# Nanobody mutations at the interface with UPF0102 protein C7373_102202

The target is the bacterial UPF0102 protein C7373_102202.

Target sequence: MNGGAARLLGRWGEAVAAEDLRRKGWRLVAAGWQCRFGEIDLIAENSKYITFIEVKLRKNADFAPARAAVDRRKQERLRTSAELYLSQHPTDLQPRFDVAEVYAPDGIATRAPEIIYIEDAF

Starting nanobody, numbered sequentially along its chain: QWQLVESGGGLVQAGGSLRLSCTASGFTGSILLMGWYRQTAGNEREWVALISDGGDTLYADSVKGRFTISRDNAKNTVYLQMNSLKPEDTAVYYCTAIDFDVVTGGVQFYWGQGTPVTVSS

Backbone model:
Amino acid sequence: MNGGAARLLGRWGEAVAAEDLRRKGWRLVAAGWQCRFGEIDLIAENSKYITFIEVKLRKNADFAPARAAVDRRKQERLRTSAELYLSQHPTDLQPRFDVAEVYAPDGIATRAPEIIYIEDAF
Amino acid sequence: QWQLVESGGGLVQAGGSLRLSCTASGFTGSILLMGWYRQTAGNEREWVALISDGGDTLYADSVKGRFTISRDNAKNTVYLQMNSLKPEDTAVYYCTAIDFDVVTGGVQFYWGQGTPVTVSS
């Protein structure tokens, strides 16, 4: 798969996760939020949390060790980006960092992609 | 208010061609993906093709080699050239747009009203 197709699939995965979060009662407040430190894939809130979400598109379910996570450099960029977001958008909600794994074995043709959330992933 | 307006559907004999178009207007954010889904009565919508604002494309296996998606970013218009049409392509074709707009609350799928395509044998 070429790099352009992979980028398209990634954006589709973010949209699928966003729609699923809305079904689960989250209010999306930002998507693809960019700053000088990087990009935050999704930002959502409920009555208690504001979560900064990294979306990962996966072809199939792998055995995931308990320590499978966003790499440390990406984690640091996401934390710094979230701090900037919060300085510009004050809230009483508790910040949290989640990972949304979108399992789409047939890519966009997958009829009901399974999404697994790793809450408080870092 | 946003709008997605499809055109180009109709009745065509097997082996024929149709060109669908869909124009998006009234979106405040960037339309990152546009494309087409289709639906037959009693079934879920089925993906056909997607195109990014950078011109990257993906197609369902059932239409690869027969359908071509293209996009004019200046007009916010997506096209679907459908060649070598089969009776199995009979469906209502829905334009979709995926917009990342931080002002309106983020990522959302938007759907047109649909344009019917009938392929007779």

All structures and binding effects here come from computation, not measurement.

## F109→I

Q: In the nanobody's CDR3, F109 rests against target W12 and A15. What does F109→I do?

A: It is predicted to diminish binding, so the starting nanobody remains the working design. The mutant cannot be placed reliably on the target. Isoleucine is also hydrophobic, but it probably cannot cover this helix surface as a broad aromatic ring does.

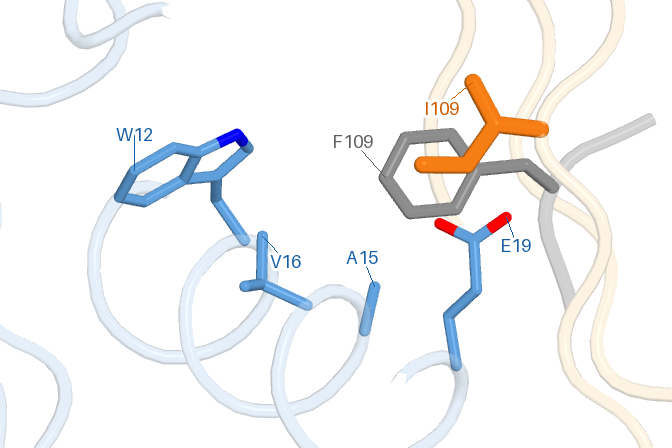
F109→I beside target W12, A15, V16 and E19, with the old side chain gray, the new one orange and target residues blue. Only one of the repeated predictions is pictured each time, with dashes for its possible hydrogen bonds; the text follows the consensus of the predictions, so the two can differ.

## S52→T

Q: S52 in CDR2 only grazes target L8. How does S52→T compare?

A: This mutant scores below the working design and is dropped. Its bound position is uncertain, so contacts cannot explain the loss, though threonine's extra methyl group may crowd the site.

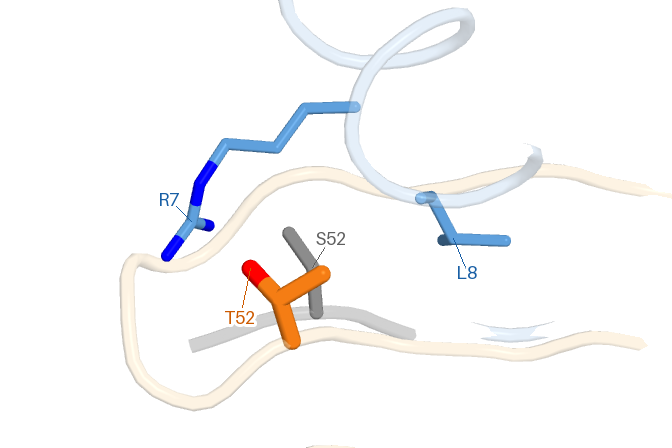
S52→T with target R7 and L8.

## S52→W

Q: S52→W puts a large aromatic ring in place of the same serine beside target L8. What follows?

A: Predicted binding diminishes, and serine stays. No dependable complex emerges. Since threonine and tryptophan both add bulk, limited room is a plausible explanation.

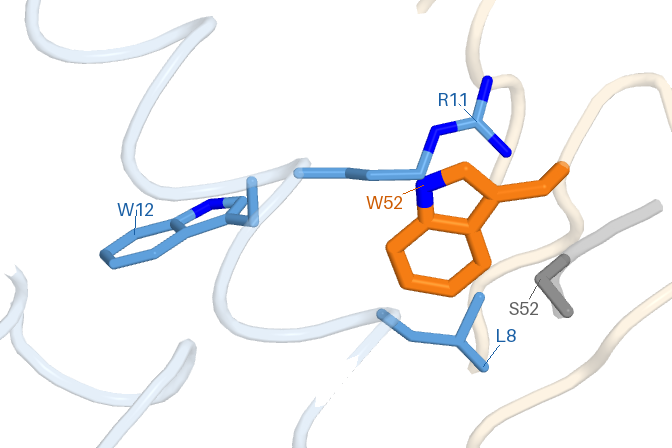
S52→W with target L8, R11 and W12.

## F100→Y + V102→T

Q: In CDR3, F100 lies against target R11, and V102 against target A30. What happens when F100→Y + V102→T gives each a hydroxyl group?

A: The pair is predicted to boost binding greatly, and this mutant becomes the working design. Y100 still meets target R11, reaches A31 and hydrogen-bonds to E14, while T102 makes no lasting contact. Elsewhere, nanobody E46 gains a salt bridge to target R111, nanobody L32 leaves target R11, and nanobody D56 loses its salt bridge to target R7.

Tyrosine plausibly helps by keeping the ring while offering a hydrogen-bond donor to an acidic side chain. Neither mutation is tested alone, however, so the credit belongs to the pair.

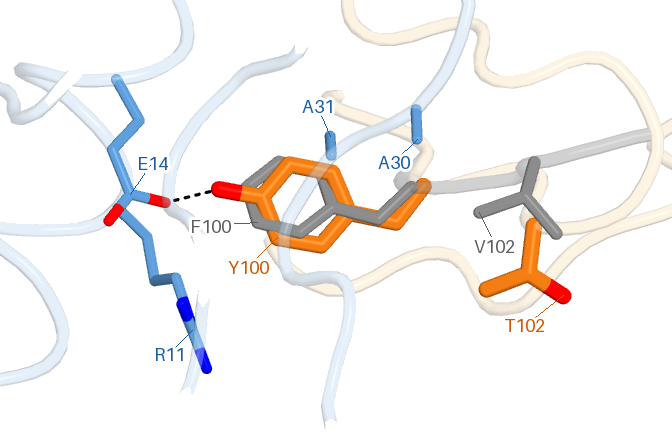
F100→Y + V102→T with target R11, E14, A30 and A31.

## T104→P

Q: T104 in CDR3 brushes L28 and V29 on a target strand. How does T104→P fare?

A: It scores above the working design and is carried forward. P104 only skims target L28, so contacts do not explain the gain. Proline restricts the backbone and may steady the loop in a shape that suits the target.

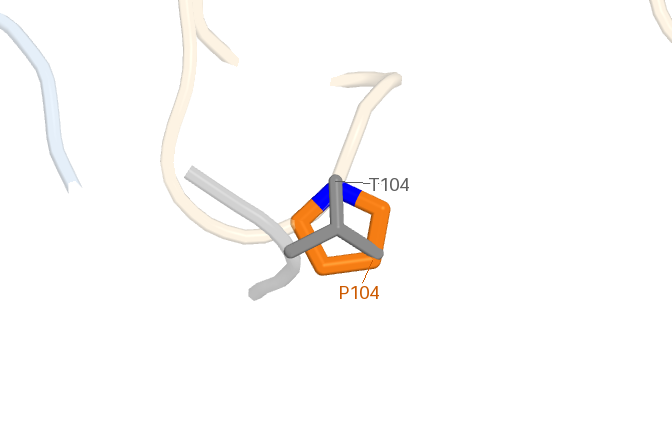
T104→P, with no target residue near enough to be drawn.

## L50→V

Q: L50 in CDR2 nestles against target L8 and I108. What is the effect of shortening it with L50→V?

A: Predicted binding falls sharply, and the mutation is discarded. V50 keeps the same partners and nanobody L58 picks up target L9, but nanobody L33 loses target R11 and W12. The shorter side chain may make the nanobody settle differently, at the expense of neighboring packing.

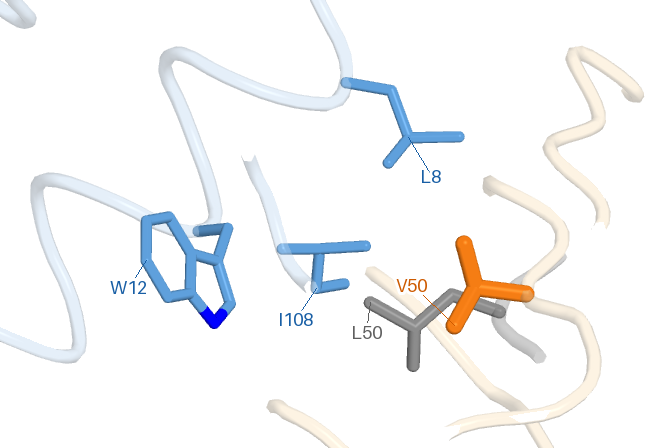
L50→V with target L8, W12 and I108.

## L33→E + S52→K

Q: L33 in CDR1 sits against target L8, R11 and W12, while S52 lightly touches target L8. What comes of introducing charges with L33→E + S52→K?

A: The mutant scores far below the working design, which stands. No trustworthy binding arrangement is found. Although target R11 might seem a partner for glutamate, burying charges beside leucine and tryptophan is probably costly. Either mutation, or both, could be responsible.

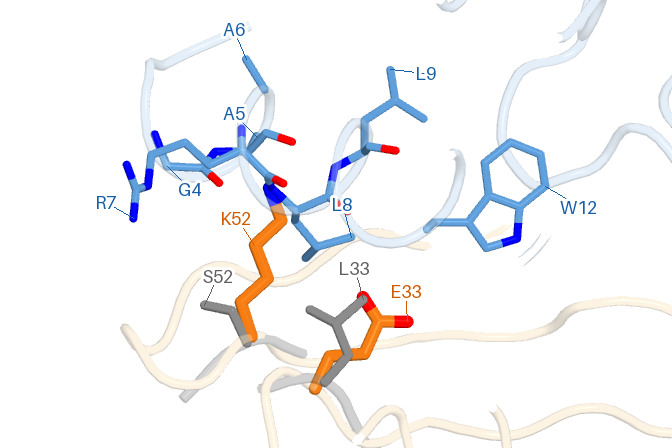
L33→E + S52→K laid onto the earlier design's pose, with target G4 through L9 and W12.

## G105→M

Q: G105 in CDR3 hydrogen-bonds, backbone to backbone, with target V29 and A30. What does adding a side chain through G105→M do?

A: Predicted binding is about the same, so glycine is kept. M105 gives up those bonds and just reaches target R22. Meanwhile, nanobody V107 gains contact with target A18, and nanobody F109 forms a backbone hydrogen bond to target E19. The gains may offset the losses.

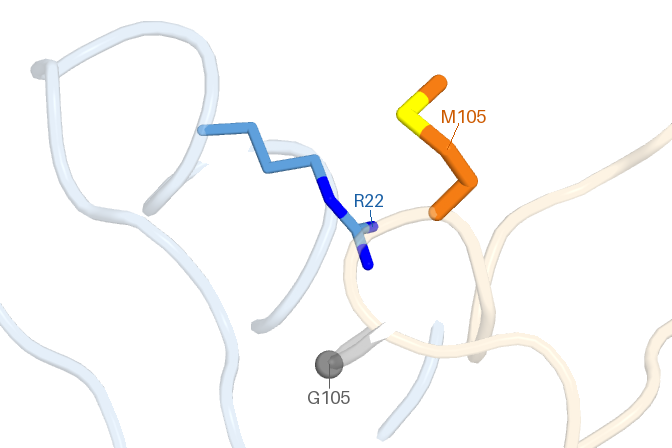
G105→M near target R22, with the old binder laid onto the new pose.

## L50→M

Q: L50→M gives the CDR2 position against target L8 and I108 a longer, unbranched side chain. How does it score?

A: It scores above the working design, and M50 is adopted. Methionine touches the same target residues, and nanobody G105 gains a backbone hydrogen bond to target R22. With valine far behind leucine and methionine ahead, this hydrophobic site seems to reward reach and flexibility.

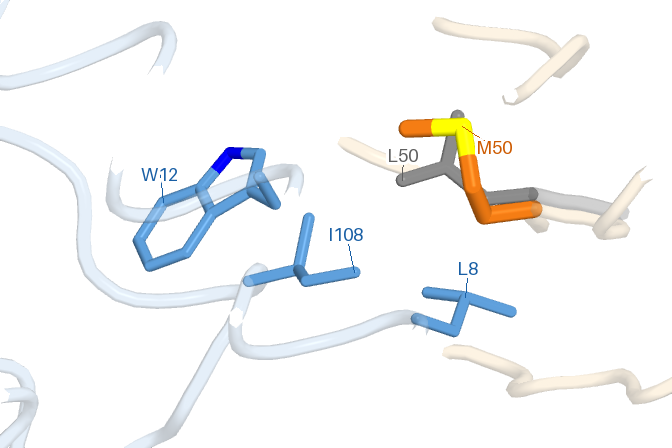
L50→M with target L8, W12 and I108.

## T57→Y

Q: T57 in CDR2 makes glancing contact with target L8. What does T57→Y change?

A: The mutant scores level with the working design and is not kept. Y57 hardly engages target L8 either, which suggests that the ring lies mostly outside the interface.

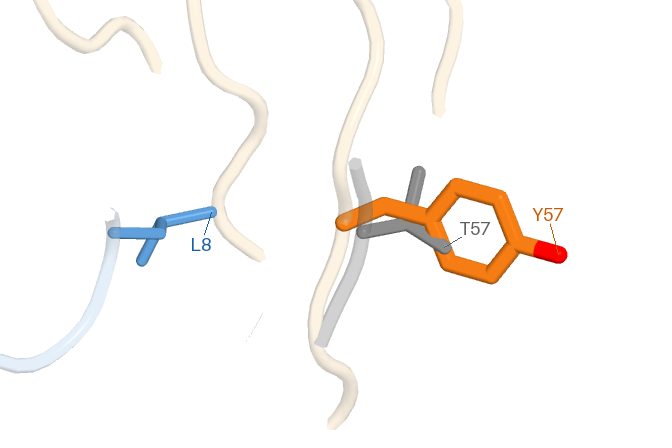
T57→Y with target L8.

## I98→V

Q: I98 in CDR3 leans on target W12 and A15. What happens when I98→V trims it?

A: Modelled binding holds roughly steady, and isoleucine remains. V98 keeps target A15 but loses W12, while nanobody F109 gains a backbone hydrogen bond to target E19. A slightly smaller hydrophobic residue appears adequate, perhaps because nanobody L33 and F109 also cover target W12.

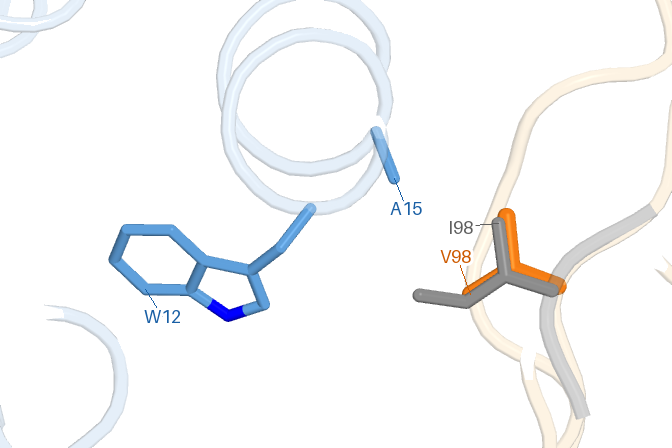
I98→V with target W12 and A15.

## G106→M

Q: G106 in CDR3 lightly touches target R22, A30 and A31. How does G106→M compare?

A: The two designs score about equally, so the working design is unchanged. M106 merely grazes target R22. Nanobody V107 gains target A18 and nanobody F109 makes a backbone hydrogen bond to target E19, but nanobody I98 loses target W12. The loop seems to accommodate methionine without making much use of it.

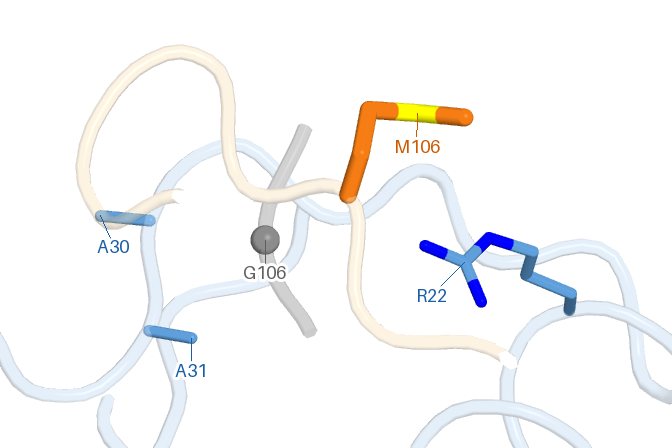
G106→M with target R22, A30 and A31.

## T57→G + V107→Q

Q: T57 skims target L8. V107 in CDR3 fits against target A15 and A31 and makes a backbone hydrogen bond to target R22. What does T57→G + V107→Q do?

A: It leaves predicted binding essentially unchanged, and neither mutation is retained. G57 still skims target L8, and Q107 keeps only a faint contact with target R22. Nanobody Y100 gains target A15 and a hydrogen bond to the backbone of target R11, but loses target G32. A backbone hydrogen bond to target R22 appears at nanobody D101 and disappears at nanobody G105, while nanobody I98 loses target W12. This reshuffling of CDR3 may compensate for the missing valine.

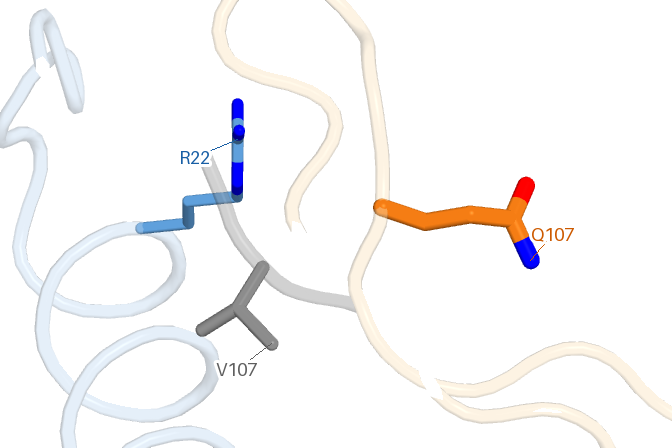
V107→Q near target R22, with the old binder laid onto the new pose.

## L33→A + I98→T

Q: Nanobody L33 covers target L8, R11 and W12, and nanobody I98 meets target W12 and A15. What results from L33→A + I98→T?

A: The pair is predicted to diminish binding greatly and is set aside. A33 scarcely reaches target L8, and T98 only brushes target A15. Nanobody S52, which by now rests on target L8 in the working design, loses that contact, and nanobody Y100 loses target G32. Reduced hydrophobic cover around target W12 is the likely cause, though the mutations' shares cannot be separated.

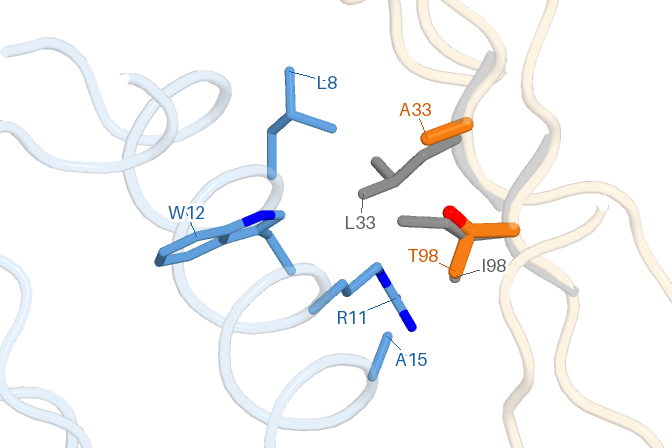
L33→A + I98→T with target L8, R11, W12 and A15.

## L33→S + I98→D

Q: L33→S + I98→D replaces the same residues, facing target L8, R11, W12 and A15, with a small polar side chain and an acidic one. How does it fare?

A: It scores far below the working design and is not carried forward. The complex is too uncertain for its contacts to be read. Presumably hydrophobic packing is again lost, and aspartate may add the cost of burying a charge.

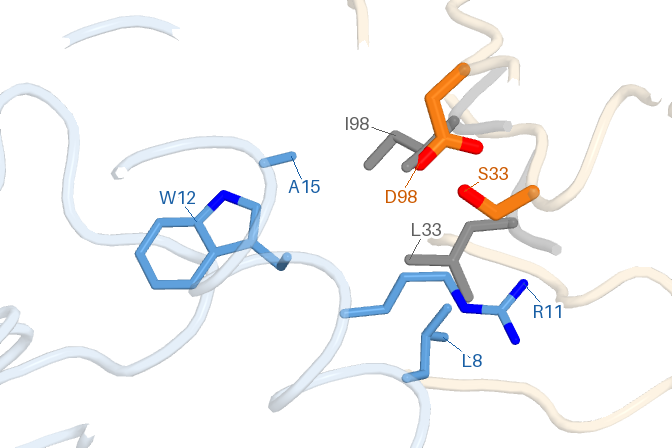
L33→S + I98→D with target L8, R11, W12 and A15.

## L50→M + F100→Y + V102→T + T104→P

The best design overall carries these mutations and scores far above the starting nanobody, with a confidently predicted interface.

Final sequence: QWQLVESGGGLVQAGGSLRLSCTASGFTGSILLMGWYRQTAGNEREWVAMISDGGDTLYADSVKGRFTISRDNAKNTVYLQMNSLKPEDTAVYYCTAIDYDTVPGGVQFYWGQGTPVTVSS

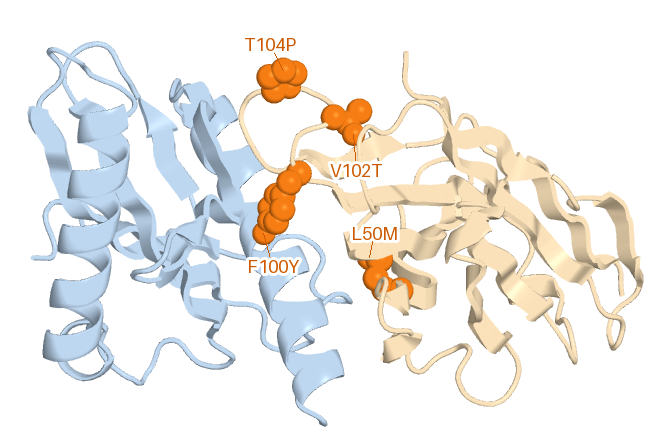
The whole final complex, with the target pale blue, the nanobody pale orange and the side chains that differ from the start as orange spheres.

The predictions favor a binder that covers the target helix at L8, W12 and A15 with hydrophobic side chains. On the nanobody, that means leucine at 33, isoleucine or valine at 98, and phenylalanine at 109, whose final contacts also include target V16 and E19. At 50, a long, flexible methionine does best against target L8 and I108, while framework W47 rests on target I108 and A109. Position 52 does best as a small serine.

In CDR3, the predictions favor Y100 together with T102, the tyrosine hydrogen-bonding to target R11 and E14, and proline at 104. The nanobody backbone at G105 and V107 bonds to target R22, but the mutations tried at 57, 105, 106 and 107 make little difference to predicted binding.

The changes to avoid, by these predictions, are shortening position 50, enlarging 52, trading the ring at 109 for isoleucine, and combining mutations that put small, polar or charged residues against the target's hydrophobic helix face.